# Stepwise mutation of a nanobody against a NusB/RsmB/TIM44 domain protein

The starting design was a 119-residue nanobody, modelled with its three CDR loops and part of its framework against a largely helical surface of the target, a NusB/RsmB/TIM44 domain-containing protein from unclassified Alphaproteobacteria. All structures and outcomes here were computed, and none rested on binding measurements.

Target sequence: MVGSGQLNKDITLARISSIQGLYELEICGADDSKTMFDIINHRYEDNLDPKDTLPDKGMLGILIEGVSSNKSELDRIVSLCLDGDKSIQNIDILLLIILRAGVYELTSLNTPKPVVIDEYVKVTKSFYLGKEGGFVNGVLDKIGSNLPSIKEKFSVSG

Starting design: QVQLVESGGGLVQPGGSLRLSCAASGSISSFFLVGWYRQAPGEQRESVASMFATGLTNYADSVKGRFTISRDNAKNTVALQMNSLKPEDTAVYYCHAASSEDLIEYHYWGQGTQVTVSS

This is the structural model for those sequences.
């Protein structure tokens, strides 16, 4: 059926907003269930322009809590598919967070690989003007292509 | 190497306004992210406002609707317009920028400017 002709802009915005929130948590260095609670429940409750789409709150909460709770396993999965001299320790923190969220969707939410790639390239382009989208595409494609092997070796829970 | 220098802080009465400015020694257009953080005595540093090179912004709930971040590429500055100031806004405010080189993220911080909101 033809539900919407668009890719659920409120879900796409939830992805973007969750990356912003996760990045804030990472930069501030706070363990902070209070900050996470505020991001999930309050930061995006309204817009000044009533025509603007708001992020989907369900998806926002799922991504922020799921990625935060599974950082170690998500990082191990990302590490398997980084090429050359790239590592978890030397990659942009924001790109790593984007990759964590993409991997979480692939492994724990079972979002189809083409959707994950398309969406997280869009997410990357919301933050970067350069070639970072191609990097995200390549890593998520490699992870998605090896997904059965990855799921056997790692447990990532929602 | 890259230096960020804040200005515009000071003492202001509640309800007043201040405009903070941050001058960069390198081109501001080379940063994928610019922003403002603040730290009050005894508290953790917190994000106040940020702006990505794409124009995407984010504000802390406590300042949303009162503060506005902007860039001026011609003047090579980042600004924070602070309206309707409250005593709770009293803090040292830091300019922040981030660049990405070969997919490695570099962060730069100013030395800070004091904002005091008091009658």

Numbering is sequential along each chain and follows no antibody scheme. In CDR3, Ser100 and Leu103 through Glu105 gathered around target Asp92. In CDR2, Phe52, Thr54 and Leu56 covered target Phe127. In CDR1, Phe32 met target Leu94 and Tyr128, while Leu33 met target Tyr23. Each step mutated the working design, the best so far, and was ranked against it.

## Step 1: Ser100 to Ile, Asp102 to Gln

Mutating Ser100 to Ile and Asp102 to Gln made the design rank worse. Ser100 had hydrogen-bonded to target Asp92, whereas Asp102 only grazed target Lys86. The variant could not be placed reliably, but isoleucine's lack of a hydroxyl may have contributed.

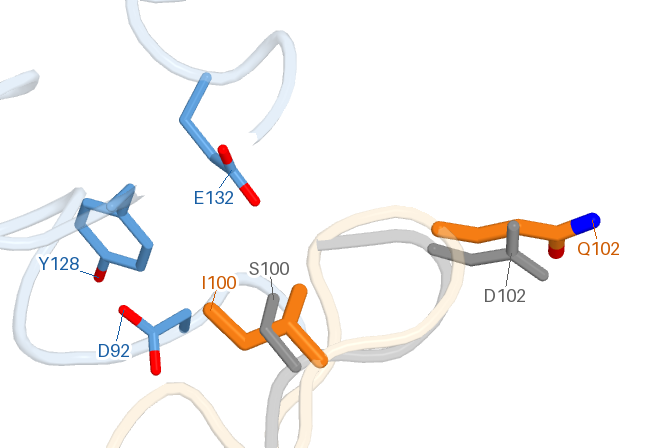
Ser100 to Ile and Asp102 to Gln, with old side chains gray, new ones orange, and target Asp92, Tyr128 and Glu132 blue. In every panel, a dashed line is a polar contact in that particular model; the description keeps to bonds found in a majority of the models.

## Step 2: Phe52 to Met, Thr54 to Tyr

With Phe52 to Met and Thr54 to Tyr, the design ranked far worse. Phe52 had lain against target Tyr23, Leu94 and Phe127, and Thr54 had hydrogen-bonded to the backbone of target Ser126. No dependable complex emerged; a lost ring at 52 or crowding at 54 could have been responsible.

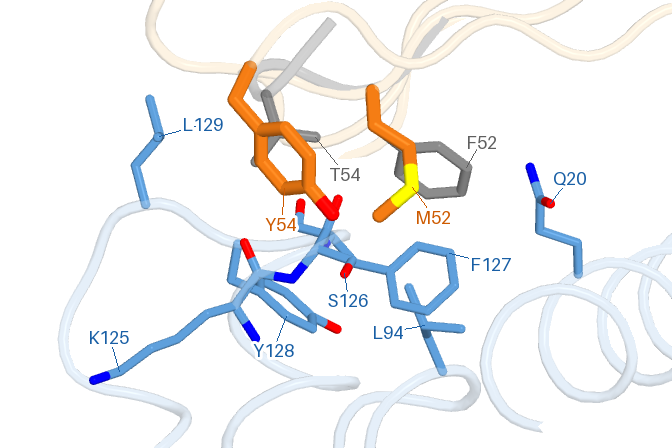
Phe52 to Met and Thr54 to Tyr, overlaid on the earlier pose near target Leu94, Ser126 and Phe127.

## Step 3: Phe32 to Ile, Glu105 to Trp

Phe32 to Ile with Glu105 to Trp ranked far worse. Phe32 had touched target Leu94 and Tyr128, while Glu105 had hydrogen-bonded to target Tyr23 and the backbone of target Ile93 and Leu94. The new arrangement was uncertain, but an indole was plausibly too bulky so near that backbone.

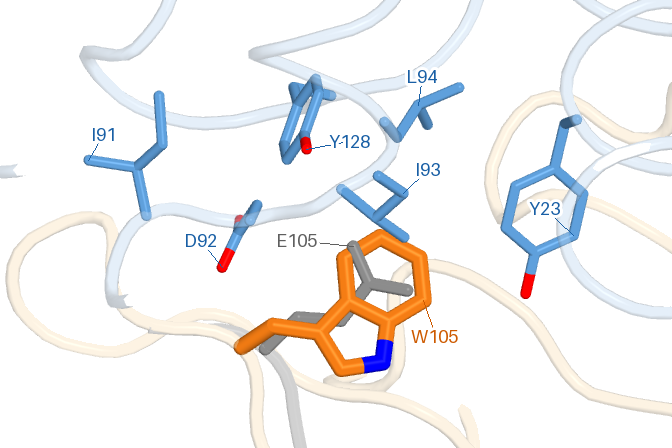
Glu105 to Trp beside target Tyr23, Asp92, Ile93 and Leu94.

## Step 4: Asn58 to Thr, Leu103 to Trp

The variant carrying Asn58 to Thr and Leu103 to Trp ranked better and became the working design. Thr58 stayed against target Gln20 but no longer reached target Arg43. Trp103 retained leucine's packing with target Lys86, Leu95 and Phe135 and the backbone hydrogen bond to target Asp92, and also reached target Glu132. Broader coverage there may have offset the packing that binder Phe32 and Phe52 lost around target Leu94, although neither mutation was tried alone.

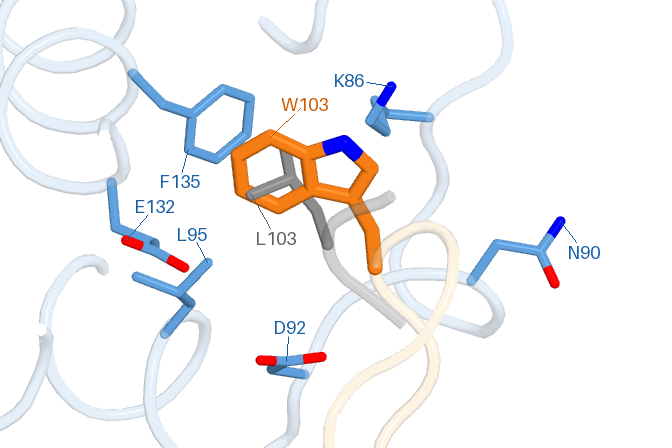
Leu103 to Trp among target Lys86, Leu95, Glu132 and Phe135.

## Step 5: Ser100 to Arg, Trp103 to Ile

Changing Ser100 to Arg and Trp103 to Ile produced a design that ranked far worse. Its position on the target was unresolved. Arginine might seem suited to target Asp92, but it may have been too long to replace serine's hydrogen bond there. Beta-branched isoleucine may also have fitted poorly against target Leu95 and Phe135.

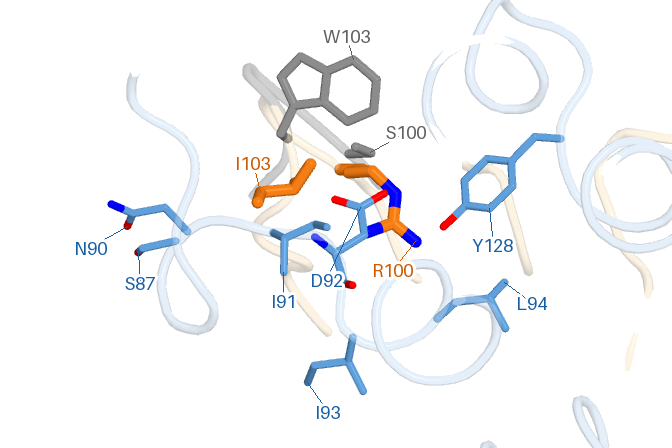
Ser100 to Arg and Trp103 to Ile, overlaid on the earlier pose near target Asn90, Asp92 and Tyr128.

## Step 6: Leu56 to Asp, Trp103 to His

Leu56 to Asp, paired with Trp103 to His, ranked far worse. Leu56 had rested on target Ser126 and Phe127, and Trp103 on the patch containing target Leu95 and Phe135. No trustworthy model resulted, perhaps because both mutations brought polar groups to largely nonpolar surfaces, where shedding water is costly.

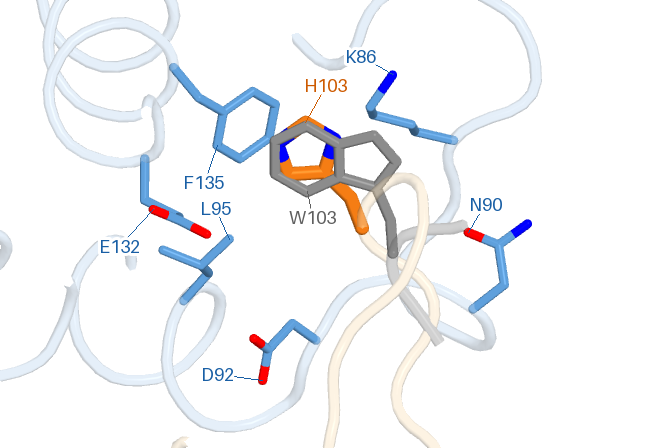
Trp103 to His near target Lys86, Leu95 and Phe135.

## Step 7: Thr54 to His, Thr58 to Trp

The design ranked far worse after Thr54 to His and Thr58 to Trp. Thr54 had nestled along target Ser126 to Leu129, and Thr58 against target Gln20. Replacing compact side chains with rings may have crowded CDR2, though the new contacts could not be established.

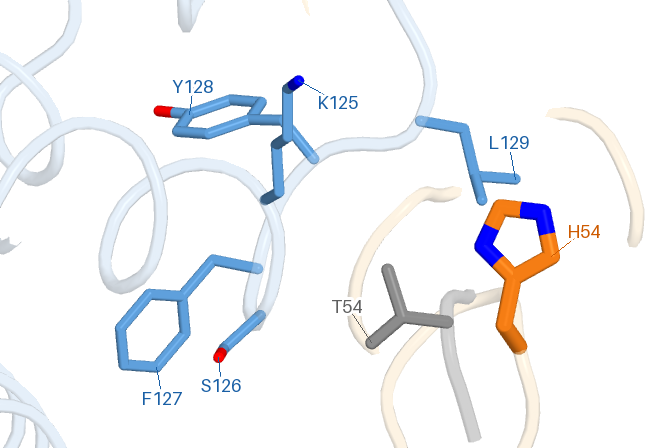
Thr54 to His, overlaid on the earlier pose beside target Lys125 to Leu129.

## Step 8: Thr54 to Glu, Tyr59 to Trp

Together, Thr54 to Glu and Tyr59 to Trp ranked far worse. Tyr59 had only brushed target Arg43, while Thr54 had bonded to the backbone of target Ser126. Charged glutamate cannot donate a hydrogen bond as threonine can, a possible cause that the uncertain model could not confirm.

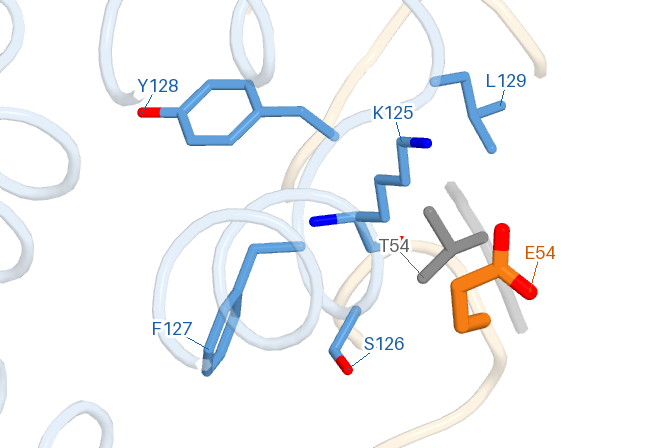
Thr54 to Glu beside target Ser126, Phe127 and Leu129.

## Step 9: Thr54 to Leu, Glu105 to Val

Introducing Thr54 to Leu and Glu105 to Val left the design ranking far worse. No clear binding mode was predicted. These hydrocarbon side chains presumably could not replace the hydrogen bonds from position 54 to target Ser126, or from position 105 to target Tyr23, Ile93 and Leu94.

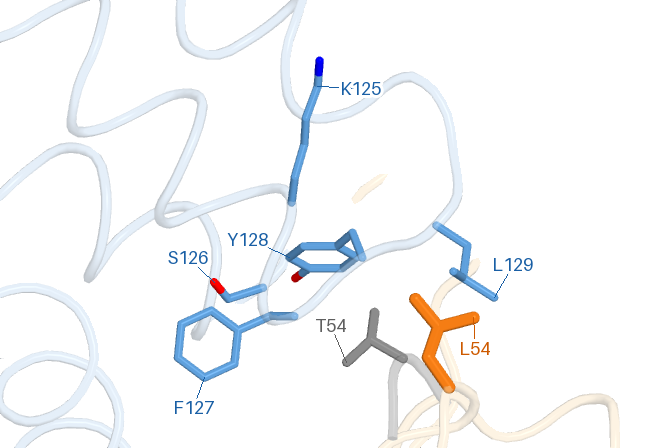
Thr54 to Leu, overlaid on the earlier pose along target Lys125 to Leu129.

## Step 10: Ser30 to Arg, Trp103 to Gly

Ser30 to Arg combined with Trp103 to Gly ranked far worse. Position 30 made no lasting target contact before or after. Gly103 preserved the backbone hydrogen bond to target Asp92 but gave up the packing against target Lys86, Leu95, Glu132 and Phe135. That loss was the likelier cause, suggesting that the backbone bond needed support from a side chain.

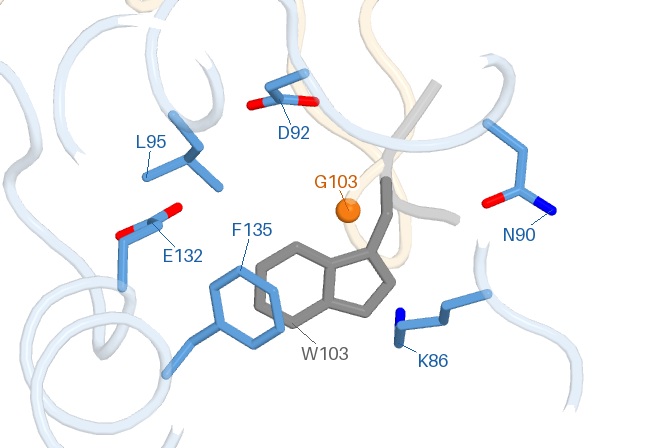
Trp103 to Gly with target Lys86, Asp92, Leu95 and Phe135.

## Step 11: Thr54 to Ser, Ile104 to Pro

After Thr54 to Ser and Ile104 to Pro, the variant ranked far worse. Its placement was unreliable. Serine kept a hydroxyl but lacked the methyl group that may have helped threonine fit along target Ser126 to Leu129. Ile104 had scarcely met target Asp92, yet proline could have distorted the neighbouring CDR3 backbone that bonded to it.

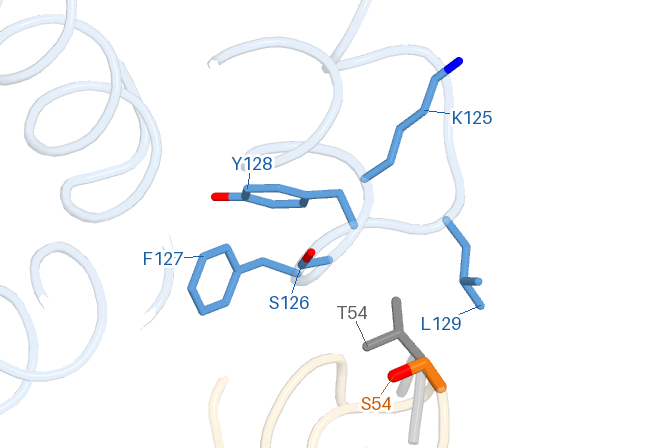
Thr54 to Ser, overlaid on the earlier pose next to target Ser126, Phe127 and Tyr128.

## Step 12: Phe32 to Tyr, Glu105 to Gly

With Phe32 to Tyr and Glu105 to Gly, the design ranked far better, and both mutations were carried forward. Phe32 had only skimmed target Tyr23 and Leu94; Tyr32 hydrogen-bonded to target Asp92 and packed against it and target Leu94 and Tyr128. Gly105 surrendered glutamate's hydrogen bonds but removed a negative charge beside target Asp92. Binder Ser100 also lost its bond to that aspartate. Supplying a new donor while relieving repulsion plausibly outweighed these losses, though the contributions could not be separated.

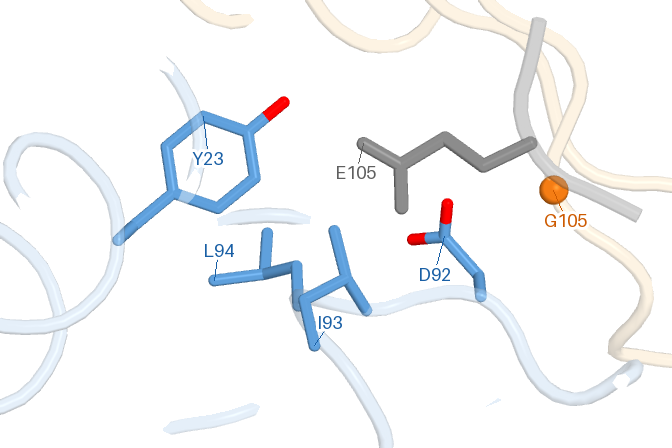
Glu105 to Gly near target Tyr23, Asp92, Ile93 and Leu94.

## Step 13: Tyr32 to Val, Thr54 to Trp

The pairing of Tyr32 to Val and Thr54 to Trp ranked far worse. No convincing complex was obtained. Valine could not reproduce tyrosine's hydrogen bond to target Asp92, and tryptophan was probably a poor fit for threonine's place beside target Ser126.

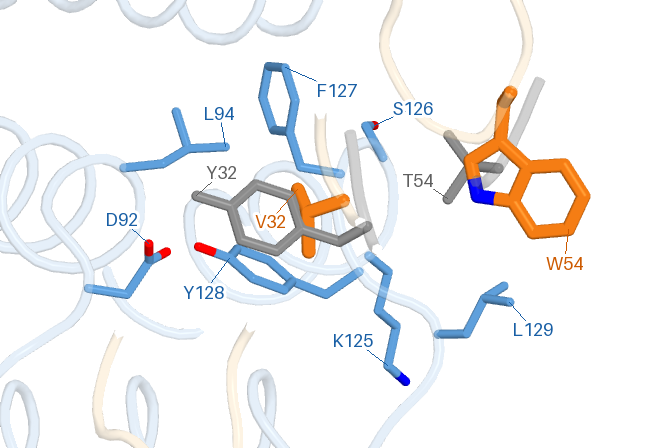
Tyr32 to Val and Thr54 to Trp with target Asp92, Leu94 and Lys125 to Leu129.

## Step 14: Tyr32 to Ile, Ala98 to Ile

Mutating Tyr32 to Ile and Ala98 to Ile gave a variant that ranked worse. Ile32 still touched target Tyr128 but lost target Asp92 and Leu94. Ile98 packed against target Tyr23, while binder His107 lost both that ring and its hydrogen bond to target Asp92. Binder Ser100 regained its bond to the aspartate, apparently too little to compensate.

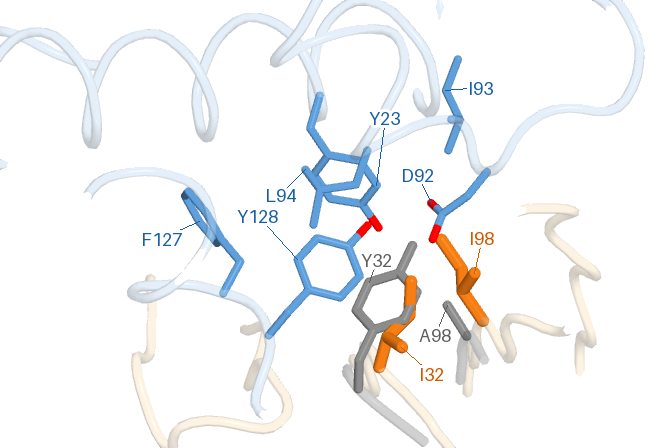
Tyr32 to Ile and Ala98 to Ile among target Tyr23, Asp92, Leu94 and Tyr128.

## Step 15: Trp103 to Tyr, Gly105 to Thr

Trp103 to Tyr alongside Gly105 to Thr ranked far worse. Tyr103 covered much the same patch as tryptophan, Thr105 hydrogen-bonded to target Asp92, and binder Asp102 gained a salt bridge to target Lys86. Against that, binder His107 lost its bond to target Asp92, and Asp102 approached the like-charged target Asp85. These mixed changes did not explain so large a drop.

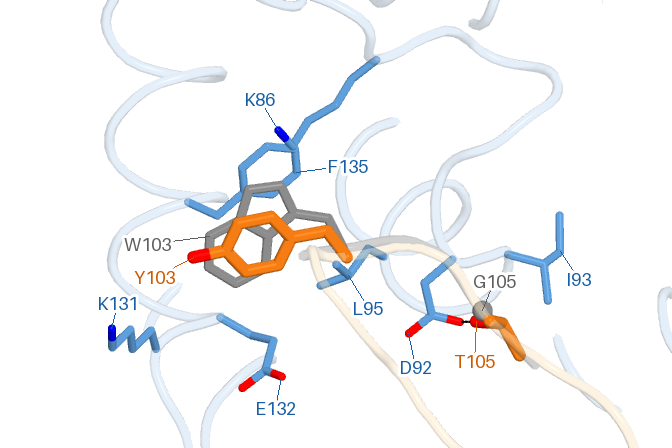
Trp103 to Tyr and Gly105 to Thr near target Lys86, Asp92, Leu95 and Phe135.

## Step 16: Leu33 to Ile, Trp103 to Leu

The design bearing Leu33 to Ile and Trp103 to Leu ranked better and was kept. Ile33 maintained the contact with target Tyr23. Leu103 held all of tryptophan's contacts and added target Leu95. Binder Tyr32 gained a hydrogen bond to target Tyr23, and binder Ser100 bonded to target Glu132 and touched target Tyr128. Leucine may have suited the loop once Tyr32 and Gly105 were present, but Ile33 could equally have contributed.

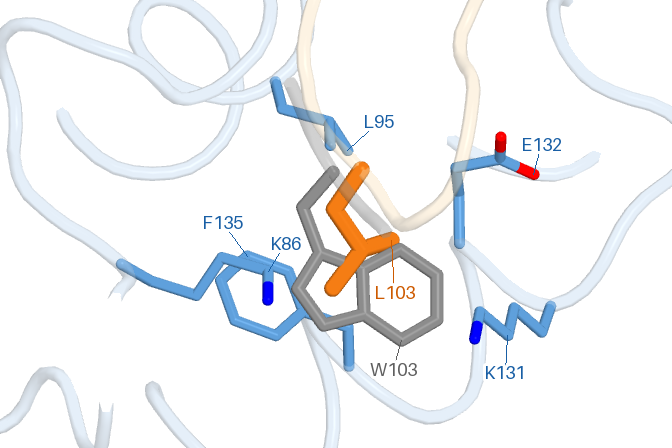
Trp103 to Leu among target Lys86, Leu95, Lys131, Glu132 and Phe135.

## The resulting design

The step 16 design was the best overall and ranked far better than the start, with a confidently predicted interface. It carried Phe32 to Tyr, Leu33 to Ile, Asn58 to Thr and Glu105 to Gly, while position 103 had returned to leucine.

Final design: QVQLVESGGGLVQPGGSLRLSCAASGSISSFYIVGWYRQAPGEQRESVASMFATGLTTYADSVKGRFTISRDNAKNTVALQMNSLKPEDTAVYYCHAASSEDLIGYHYWGQGTQVTVSS

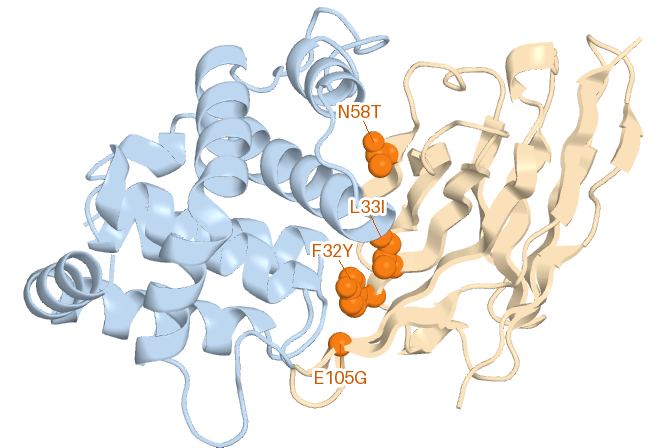
The whole final complex, with the target pale blue, the binder pale orange and side chains differing from the start as orange spheres.

## What this target wants from a binder

Because mutations always came in pairs, preferences at single positions remained inferences. The predictions favored surrounding target Asp92 with hydrogen-bond partners: binder Tyr32, His107 and the backbone of residue 103. Tyrosine at 32 did best together with glycine at 105, which put neither charge nor bulk beside the aspartate. Variants with aliphatic residues at 32, or Trp, Val or Thr at 105, ranked lower.

At binder position 103, the predictions favored leucine or tryptophan against target Lys86, Leu95 and Phe135, over variants containing Gly, His, Ile or Tyr. In CDR2, they favored keeping nonpolar Phe52 and Leu56 on target Phe127, and Thr54 bonded to the backbone of target Ser126. Every variant replacing that threonine, even with serine, ranked far worse, suggesting a need for both its hydroxyl and its compact, branched shape. An aliphatic residue at 33 against target Tyr23, and framework Tyr37 and Trp109 against target Ile27, extended the modelled interface. The changes to avoid, on these predictions, were bulk or negative charge at the CDR2 contacts, proline at 104 and removal of the side chain at 103.